# Antibody variants against MJ0327

The target is the uncharacterized protein MJ0327 from Methanocaldococcus jannaschii.

Target sequence: MINMKVAISMDVDKISNSFEDCKYFLIVRIDDNEVKSTKVIFNDESGKKSIVKENVNAIICKNISEENYKKFSKKIEIYHAEGDDVDKNISLFIEGELSKISNP

Starting antibody Fv, with heavy (HC) and light (LC) chains each numbered sequentially: VH: EVQLVQSGAEVKKPGASVKVSCKASGYTFTKYAIHWVRQAPGQGLEWIGYIYPKRGYTTYRRKFQGRVTMTADTSTSTVYMELSSLRSEDTAVYYCARDSGPKEKRFPLDYWGQGTLVTVSS VL: DVQVTQSPSSLSASVGDRVTITCRSSQSRLLVSSPDYLSWYLHKPGKAPQLLIYEASNRASGVPDRFSGSGSGTDFTLTISSLQPEDFATYYCQQLYLDIWTFGQGTKVEIK

This is the structural model for those sequences.
Amino acid sequence: MINMKVAISMDVDKISNSFEDCKYFLIVRIDDNEVKSTKVIFNDESGKKSIVKENVNAIICKNISEENYKKFSKKIEIYHAEGDDVDKNISLFIEGELSKISNP
Amino acid sequence: EVQLVQSGAEVKKPGASVKVSCKASGYTFTKYAIHWVRQAPGQGLEWIGYIYPKRGYTTYRRKFQGRVTMTADTSTSTVYMELSSLRSEDTAVYYCARDSGPKEKRFPLDYWGQGTLVTVSS
Amino acid sequence: DVQVTQSPSSLSASVGDRVTITCRSSQSRLLVSSPDYLSWYLHKPGKAPQLLIYEASNRASGVPDRFSGSGSGTDFTLTISSLQPEDFATYYCQQLYLDIWTFGQGTKVEIK
Repeated sequence: MINMKVAISMDVDKISNSFEDCKYFLIVRIDDNEVKSTKVIFNDESGKKSIVKENVNAIICKNISEENYKKFSKKIEIYHAEGDDVDKNISLFIEGELSKISNP
Repeated sequence: EVQLVQSGAEVKKPGASVKVSCKASGYTFTKYAIHWVRQAPGQGLEWIGYIYPKRGYTTYRRKFQGRVTMTADTSTSTVYMELSSLRSEDTAVYYCARDSGPKEKRFPLDYWGQGTLVTVSS
Repeated sequence: DVQVTQSPSSLSASVGDRVTITCRSSQSRLLVSSPDYLSWYLHKPGKAPQLLIYEASNRASGVPDRFSGSGSGTDFTLTISSLQPEDFATYYCQQLYLDIWTFGQGTKVEIK
């Protein structure tokens, strides 16, 4: 993976059960299959707009509403998290092993 | 000048709650997070959590989840930490400390309050 | 849960000595994002802790040049190039990982 940005919906140190109600978004920059940096964006109206402005290539979440799926899926690929462990899901994403969400 | 002034010492019995205040001055209160850190006798520093006053966002260390509540009053530039179901192990000096928050350049815990001794005893 | 371990737990040294304290994190190798999420603090009895180093290697305002931080990945070092009488204190590293902040157990520096 070259110069990819992934947004992960978070509650403290775990992937949130809800994209809409998460505490924050972790923005992970991946280049050459390695995590290069991370950034925290608090979940509010400004934060959701910032996801778009950050040029995020993918979202990893457990659950997402139909409304938000339609909003983001036109430009951003949305992946289904496997459990709530961030490291595991980033590893699976880098390896191309996470499933895309096609029907929220 | 940046100052964090905490409320005075507290003596509590097991099972009670304590609410410690931290009044900030000398900076824009809503632009910085406030952390709470404690030190039990003979122990090291232990991080409890933080609050970001602008939006009231909180994050707590898992061991305190369900027992700690942090709140902010922007009209008085004051943060509160309430710890419930107190045990003797909660006897400690509790500090508040300022953090620049998630910014391009981050200055974690650059200014500290003077500490508040909380004693939990029968 | 992330663990942060300092070494040594205590040491005795003379004024003028070079002192080195290490800090090691147990957090995931994939999200050990950068040495710039590690900070160092000084704590003296009866006083509030004081920020010395932020983002692994940057001195905080007013911190003397004898204090330096280095390291990357999971291993970090605080160095005091020439120990002074006022440096008698307990030193803590602290790491940010996934919005959770974890202190090391501390290193007590005692003057002989």

Every structure and every change in affinity described here is a computational estimate, not a measurement.

## 1. HC Y57F and LC L31R

Problem: HC Y57 rests against target F42 and N43 and hydrogen-bonds to the N43 backbone, while LC L31 touches target V35 and I90. What happens when both are replaced?

Solution: Predicted affinity increases greatly, making this variant the running best. In a shifted pose, HC F57 meets target K23, and LC R31 hydrogen-bonds to target N33, D87 and S91. Target D44 gains a hydrogen bond from HC Y52 and a salt bridge from HC K54. These polar contacts may explain the gain, though neither edit is tested alone.

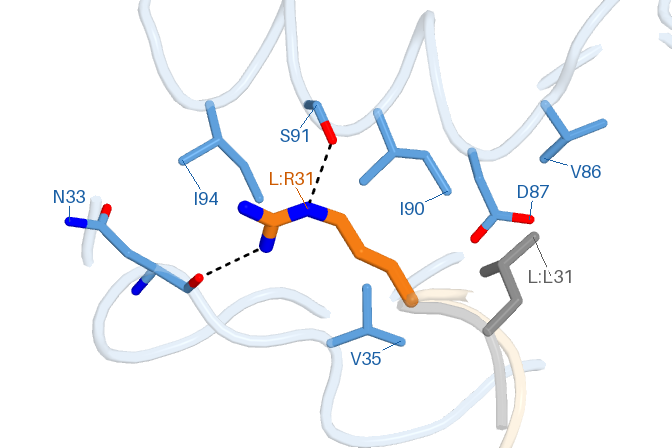
LC L31R near target N33, V35, D87, I90 and S91, with the old side chain gray, the new one orange and target residues blue. These views use one predicted model apiece and draw its polar contacts as dashes; a bond that most other predictions lack is treated as absent in the text.

## 2. HC R55K/K103G/K105I

Problem: HC R55 contacts target N43 and D44, HC K103 has no stable partner, and HC K105 grazes target S37 and T38. How do smaller side chains fare?

Solution: The calculation favors them, and all three edits are carried forward. The pose shifts, with HC K55 still against target D44. HC G103 and I105 form backbone-to-backbone hydrogen bonds with target F42 and V40, respectively, and the isoleucine packs against both. The loop appears to pair with a target strand, plausibly helped by glycine's flexibility and isoleucine's preference for extended backbones.

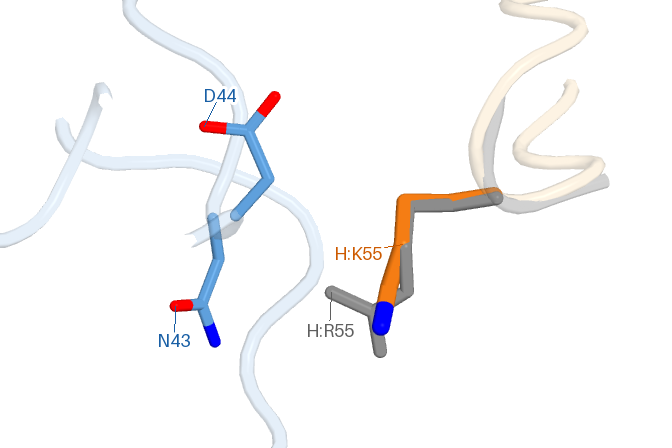
HC R55K beside target N43 and D44.

## 3. HC T59Q/E104F and LC D99V

Problem: HC T59 hydrogen-bonds to target K23, HC E104 skims the target strand from K39 to F42, and LC D99 touches target Y24 and V40. What do these edits do?

Solution: Predicted affinity decreases sharply, so the running best stands. HC Q59 trades its hydrogen bond for contact with target Y24, HC F104 finds no partner, and LC V99 meets target M10, D13, Y24 and L26. The shifted pose separates HC A33 and Y50 from target F42, which may outweigh the new packing.

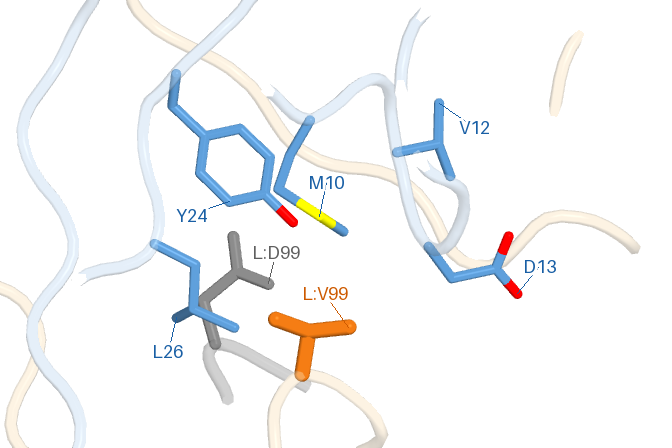
LC D99V near target M10, D13, Y24 and L26, with the old binder overlaid on the new pose.

## 4. HC I105P and LC D99N

Problem: HC I105 pairs with the backbone of target V40, and LC D99 lies against target Y24 and V40. How does the complex respond to proline and asparagine?

Solution: The variant is strongly disfavored by the calculation and is dropped. The pose moves, and LC N99 gains a hydrogen bond to target Y24. HC P105 touches target F42 but loses the bond to V40. Proline lacks an amide hydrogen and suits strand pairing poorly, a likely part of the cost.

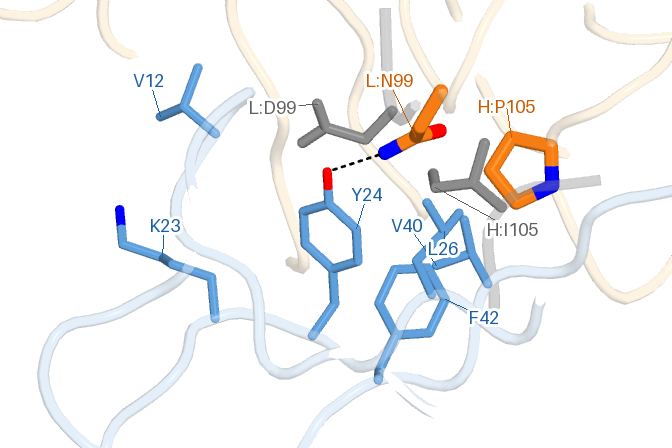
LC D99N and HC I105P near target Y24, V40 and F42.

## 5. HC E104T and LC R29K/R31K/S33N

Problem: HC E104 brushes target K39 to F42, LC R29 grazes target D87, and LC S33 just reaches target E34 and K36. LC R31 has no stable contact in the running best. Does changing these loosely engaged positions matter?

Solution: Predicted affinity probably decreases, and the edits are not kept. HC T104 bonds to the target V40 backbone, and LC K31 engages target D87, I90 and S91. However, hydrogen bonds from HC I105 to target V40 and from LC Y97 to target D87 disappear, perhaps offsetting those gains.

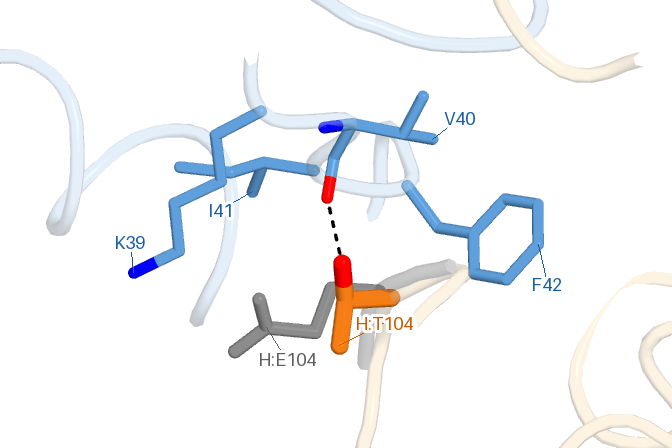
HC E104T alongside target K39, V40, I41 and F42.

## 6. HC F57Y and LC L30S/R31L/W101L

Problem: HC F57 touches target K23 and LC L30 touches target I90, while LC R31 and W101 lack steady target contacts. What follows from these edits, two of which restore starting residues?

Solution: They are predicted to stabilize the complex, giving a new running best. HC Y57 hydrogen-bonds to the target N43 backbone. LC S30 and the LC L31 backbone bond to target D87, although LC Y97 lets go of it. The restored leucine also packs against target D87, I90 and S91, while LC L101 makes no stable contact. Matching a helix's acidic and hydrophobic groups may help, but no edit earns individual credit.

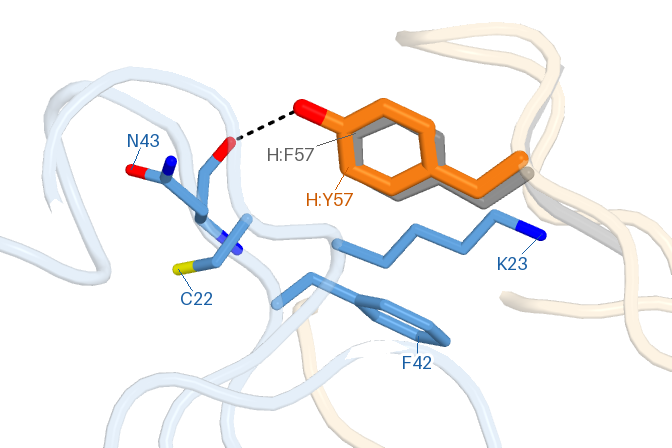
HC F57Y near target K23, F42 and N43.

## 7. HC F107G

Problem: HC F107 makes no lasting contact with the target. What is the effect of removing its side chain?

Solution: Predicted affinity increases, and the edit joins the running best. HC G107 has no steady target contact either, so contacts do not explain the result. An indirect effect on loop shape is possible.

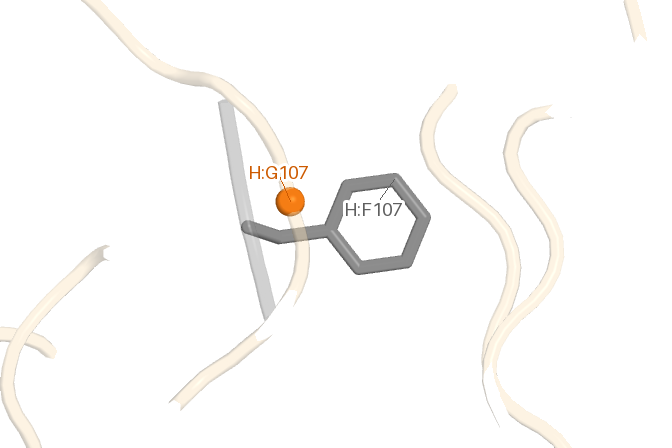
HC F107G, with no target residue close enough to draw.

## 8. HC A33W/Y57E/E104Y and LC D99A

Problem: HC A33 touches target F42, HC Y57 engages target K23 and N43, HC E104 skims the target strand, and LC D99 meets target Y24. How does this combination fare?

Solution: The calculation strongly disfavors it, leaving the running best unchanged. HC W33 and LC A99 keep their partners, and HC Y104 has none. HC E57 loses the tyrosine's contacts and sits near target D44, where like charges may repel. The shifted pose also detaches HC Y52 from target F42 and D44.

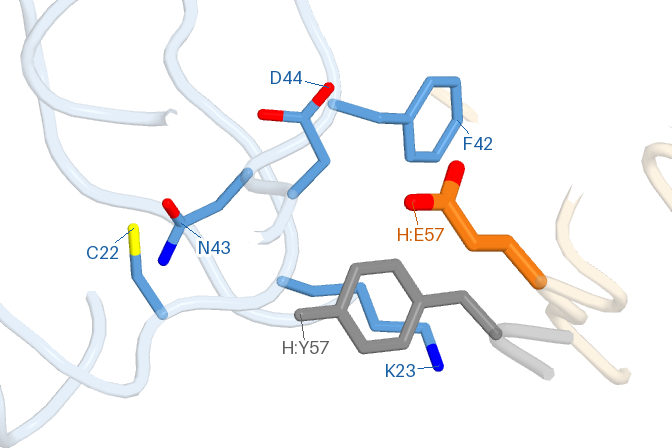
HC Y57E near target K23, N43 and D44.

## 9. HC E104Y and LC P35H/D99V

Problem: HC E104 lightly touches target K39 to F42, LC P35 has no stable partner, and LC D99 rests on target Y24. What comes of replacing them?

Solution: A large decrease in predicted affinity rules this variant out. HC Y104 packs against target K39 and I41, LC V99 meets target V12, Y24 and V40, and LC H35 remains unengaged. Target D44 gains a salt bridge from HC K55 but loses its HC Y52 hydrogen bond. That loss, and HC K54 approaching the like charge of target K49, may contribute.

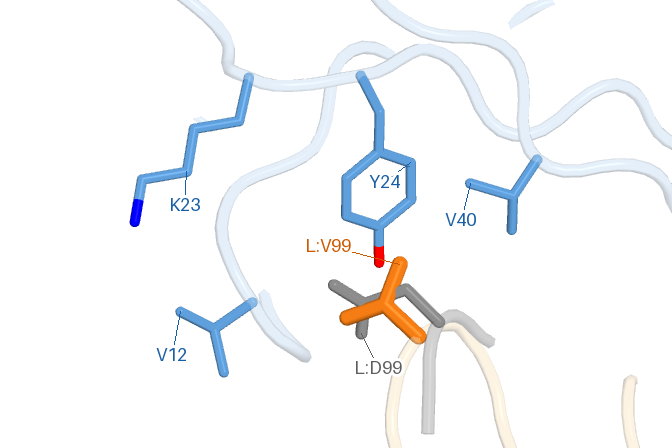
LC D99V near target V12, Y24 and V40.

## 10. HC G103S and LC V32I

Problem: HC G103 pairs with the target F42 backbone, and LC V32 touches target T38. What does a little more bulk do?

Solution: It is predicted to destabilize the complex greatly, and neither edit is retained. LC I32 adds contact with target V35, but HC S103 loses the backbone bond. HC A33 and Y50 also leave target F42 as the pose shifts, suggesting that a weakened hold on this residue is costly.

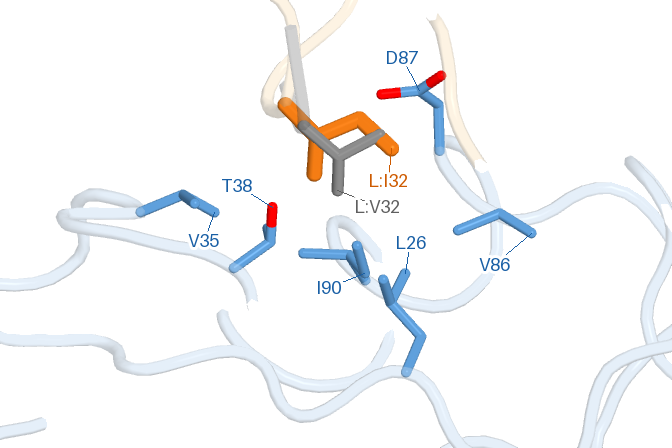
LC V32I near target V35 and T38.

## 11. HC Y57Q/I105Y and LC S34A

Problem: HC Y57 contacts target K23 and N43, HC I105 contacts target V40 and F42, and LC S34 has no steady partner. How are these substitutions received?

Solution: Predicted affinity decreases steeply, and the running best stays. No reliable pose emerges, so new contacts cannot be assigned. Losing one well-placed ring and crowding the paired strand with another are possible causes.

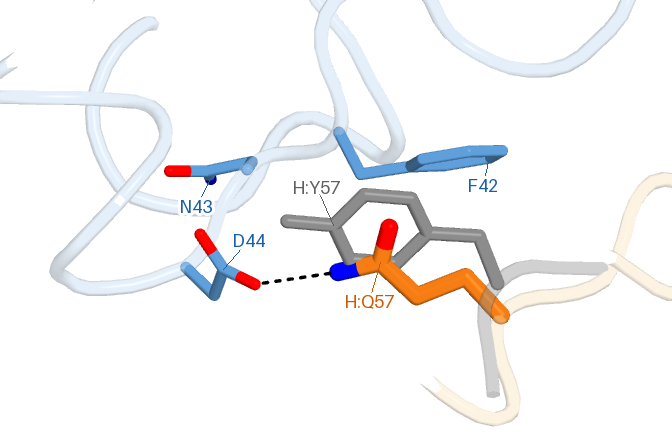
HC Y57Q near target F42, N43 and D44, with the old binder overlaid on the new pose.

## 12. LC D99P

Problem: LC D99 lies against target Y24. What happens when this position alone becomes proline?

Solution: The edit is strongly disfavored by the calculation and is set aside. LC P99 touches target V40 instead of Y24, and the HC T58 backbone loses its bond to target K23. Proline may distort the loop. Variants carrying valine, asparagine or alanine here also fare poorly, hinting that aspartate itself matters, although those include other edits.

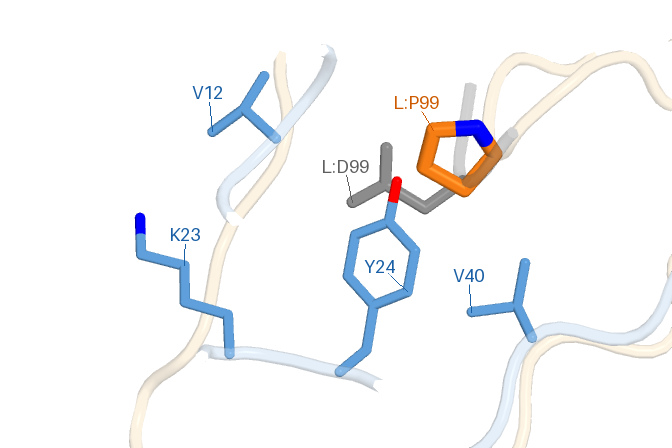
LC D99P near target K23, Y24 and V40.

## 13. HC T58I/I105F and LC L31D

Problem: The HC T58 backbone bonds to target K23, HC I105 engages target V40 and F42, and LC L31 sits against target D87 and I90. What results from editing all three sites?

Solution: The complex is predicted to be much less stable, so the variant is discarded. Its placement is too uncertain to read contacts. An aspartate might be repelled by target D87 and would offer I90 little hydrophobic surface, but the HC edits could also be responsible.

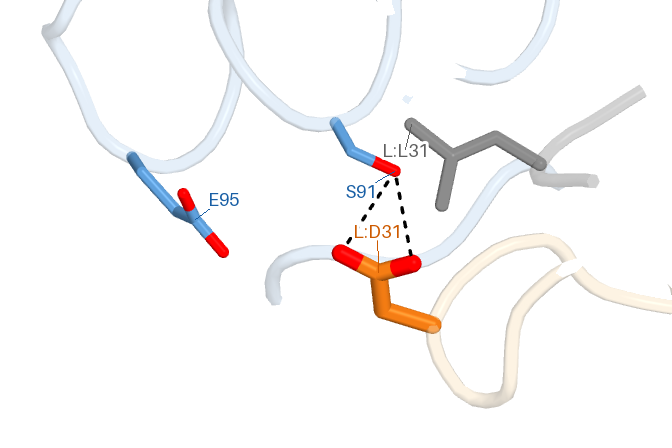
LC L31D near target S91 and E95, with the old binder overlaid on the new pose.

## 14. HC Y50W/Y52R/G103I and LC L98Y

Problem: HC Y50, Y52 and G103 all contact target F42, and HC Y52 also bonds to target D44. LC L98 touches target D13 and L26. How does reshaping these contacts turn out?

Solution: Predicted affinity decreases greatly, and none of the edits is kept. The calculation yields no dependable arrangement of the complex. Crowding around target F42 is a plausible but unconfirmed explanation.

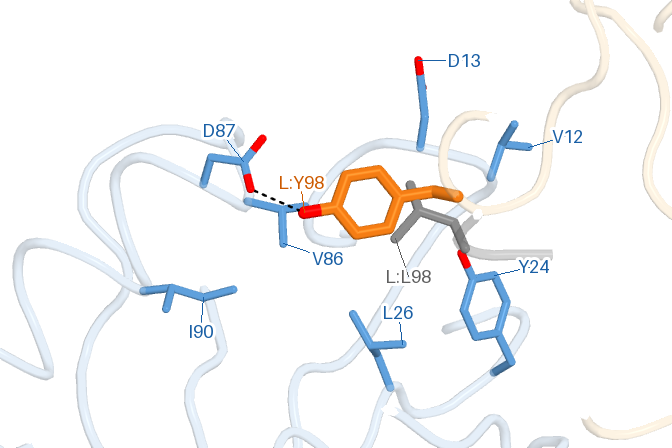
LC L98Y near target D13, Y24, L26 and V86.

## 15. HC A33P/G103N

Problem: HC A33 packs against target F42, while HC G103 bonds to that residue's backbone. What do proline and asparagine change?

Solution: The calculation disfavors the pair, and the running best holds. Both contacts survive, and HC E104 adds packing with target K39, so the contacts do not account for the decrease. Backbone strain is one possibility.

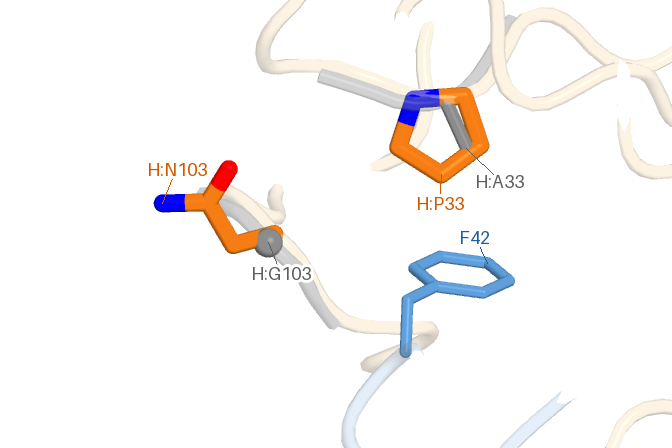
HC A33P/G103N around target F42.

## The overall best design

Variant 7 is the overall best, with a large increase in predicted affinity over the start. It carries HC R55K/K103G/K105I/F107G and LC L30S/W101L, since variant 6 reverses both edits of variant 1.

Final sequence: VH: EVQLVQSGAEVKKPGASVKVSCKASGYTFTKYAIHWVRQAPGQGLEWIGYIYPKKGYTTYRRKFQGRVTMTADTSTSTVYMELSSLRSEDTAVYYCARDSGPGEIRGPLDYWGQGTLVTVSS VL: DVQVTQSPSSLSASVGDRVTITCRSSQSRSLVSSPDYLSWYLHKPGKAPQLLIYEASNRASGVPDRFSGSGSGTDFTLTISSLQPEDFATYYCQQLYLDILTFGQGTKVEIK

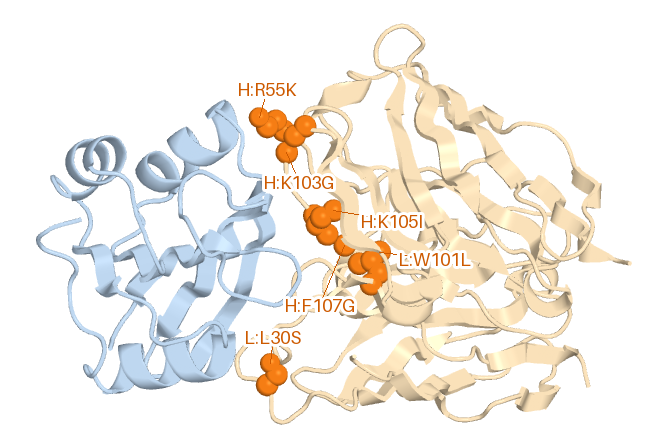
The whole final complex, with the target pale blue, the binder pale orange and side chains that differ from the start as orange spheres.

## What this target wants from a binder

The predictions favor a loop that pairs with the target backbone at V40 and F42, using glycine at HC 103 and hydrophobic, branched isoleucine at HC 105. Small HC A33 and aromatic HC Y50 and Y52 surround target F42. Nearby, HC Y52 and the basic HC K54 and K55 meet target D44, while HC Y57, T58 and T59 engage target K23. Glycine is also favored at HC 107, without direct contact.

On the light chain, the favored design offers target D87 a hydrogen bond from LC S30, covers target I90 and L26 with LC L31 and L98, respectively, and keeps LC D99 against target Y24.

The calculations disfavor variants that replace LC D99 or HC G103, put proline or an aromatic ring at HC 105, or place an acid at HC 57 or LC 31. Most of these cautions come from combined edits, so individual blame is uncertain. Added packing is not expected to help when it costs the contacts with target V40, F42 and D44.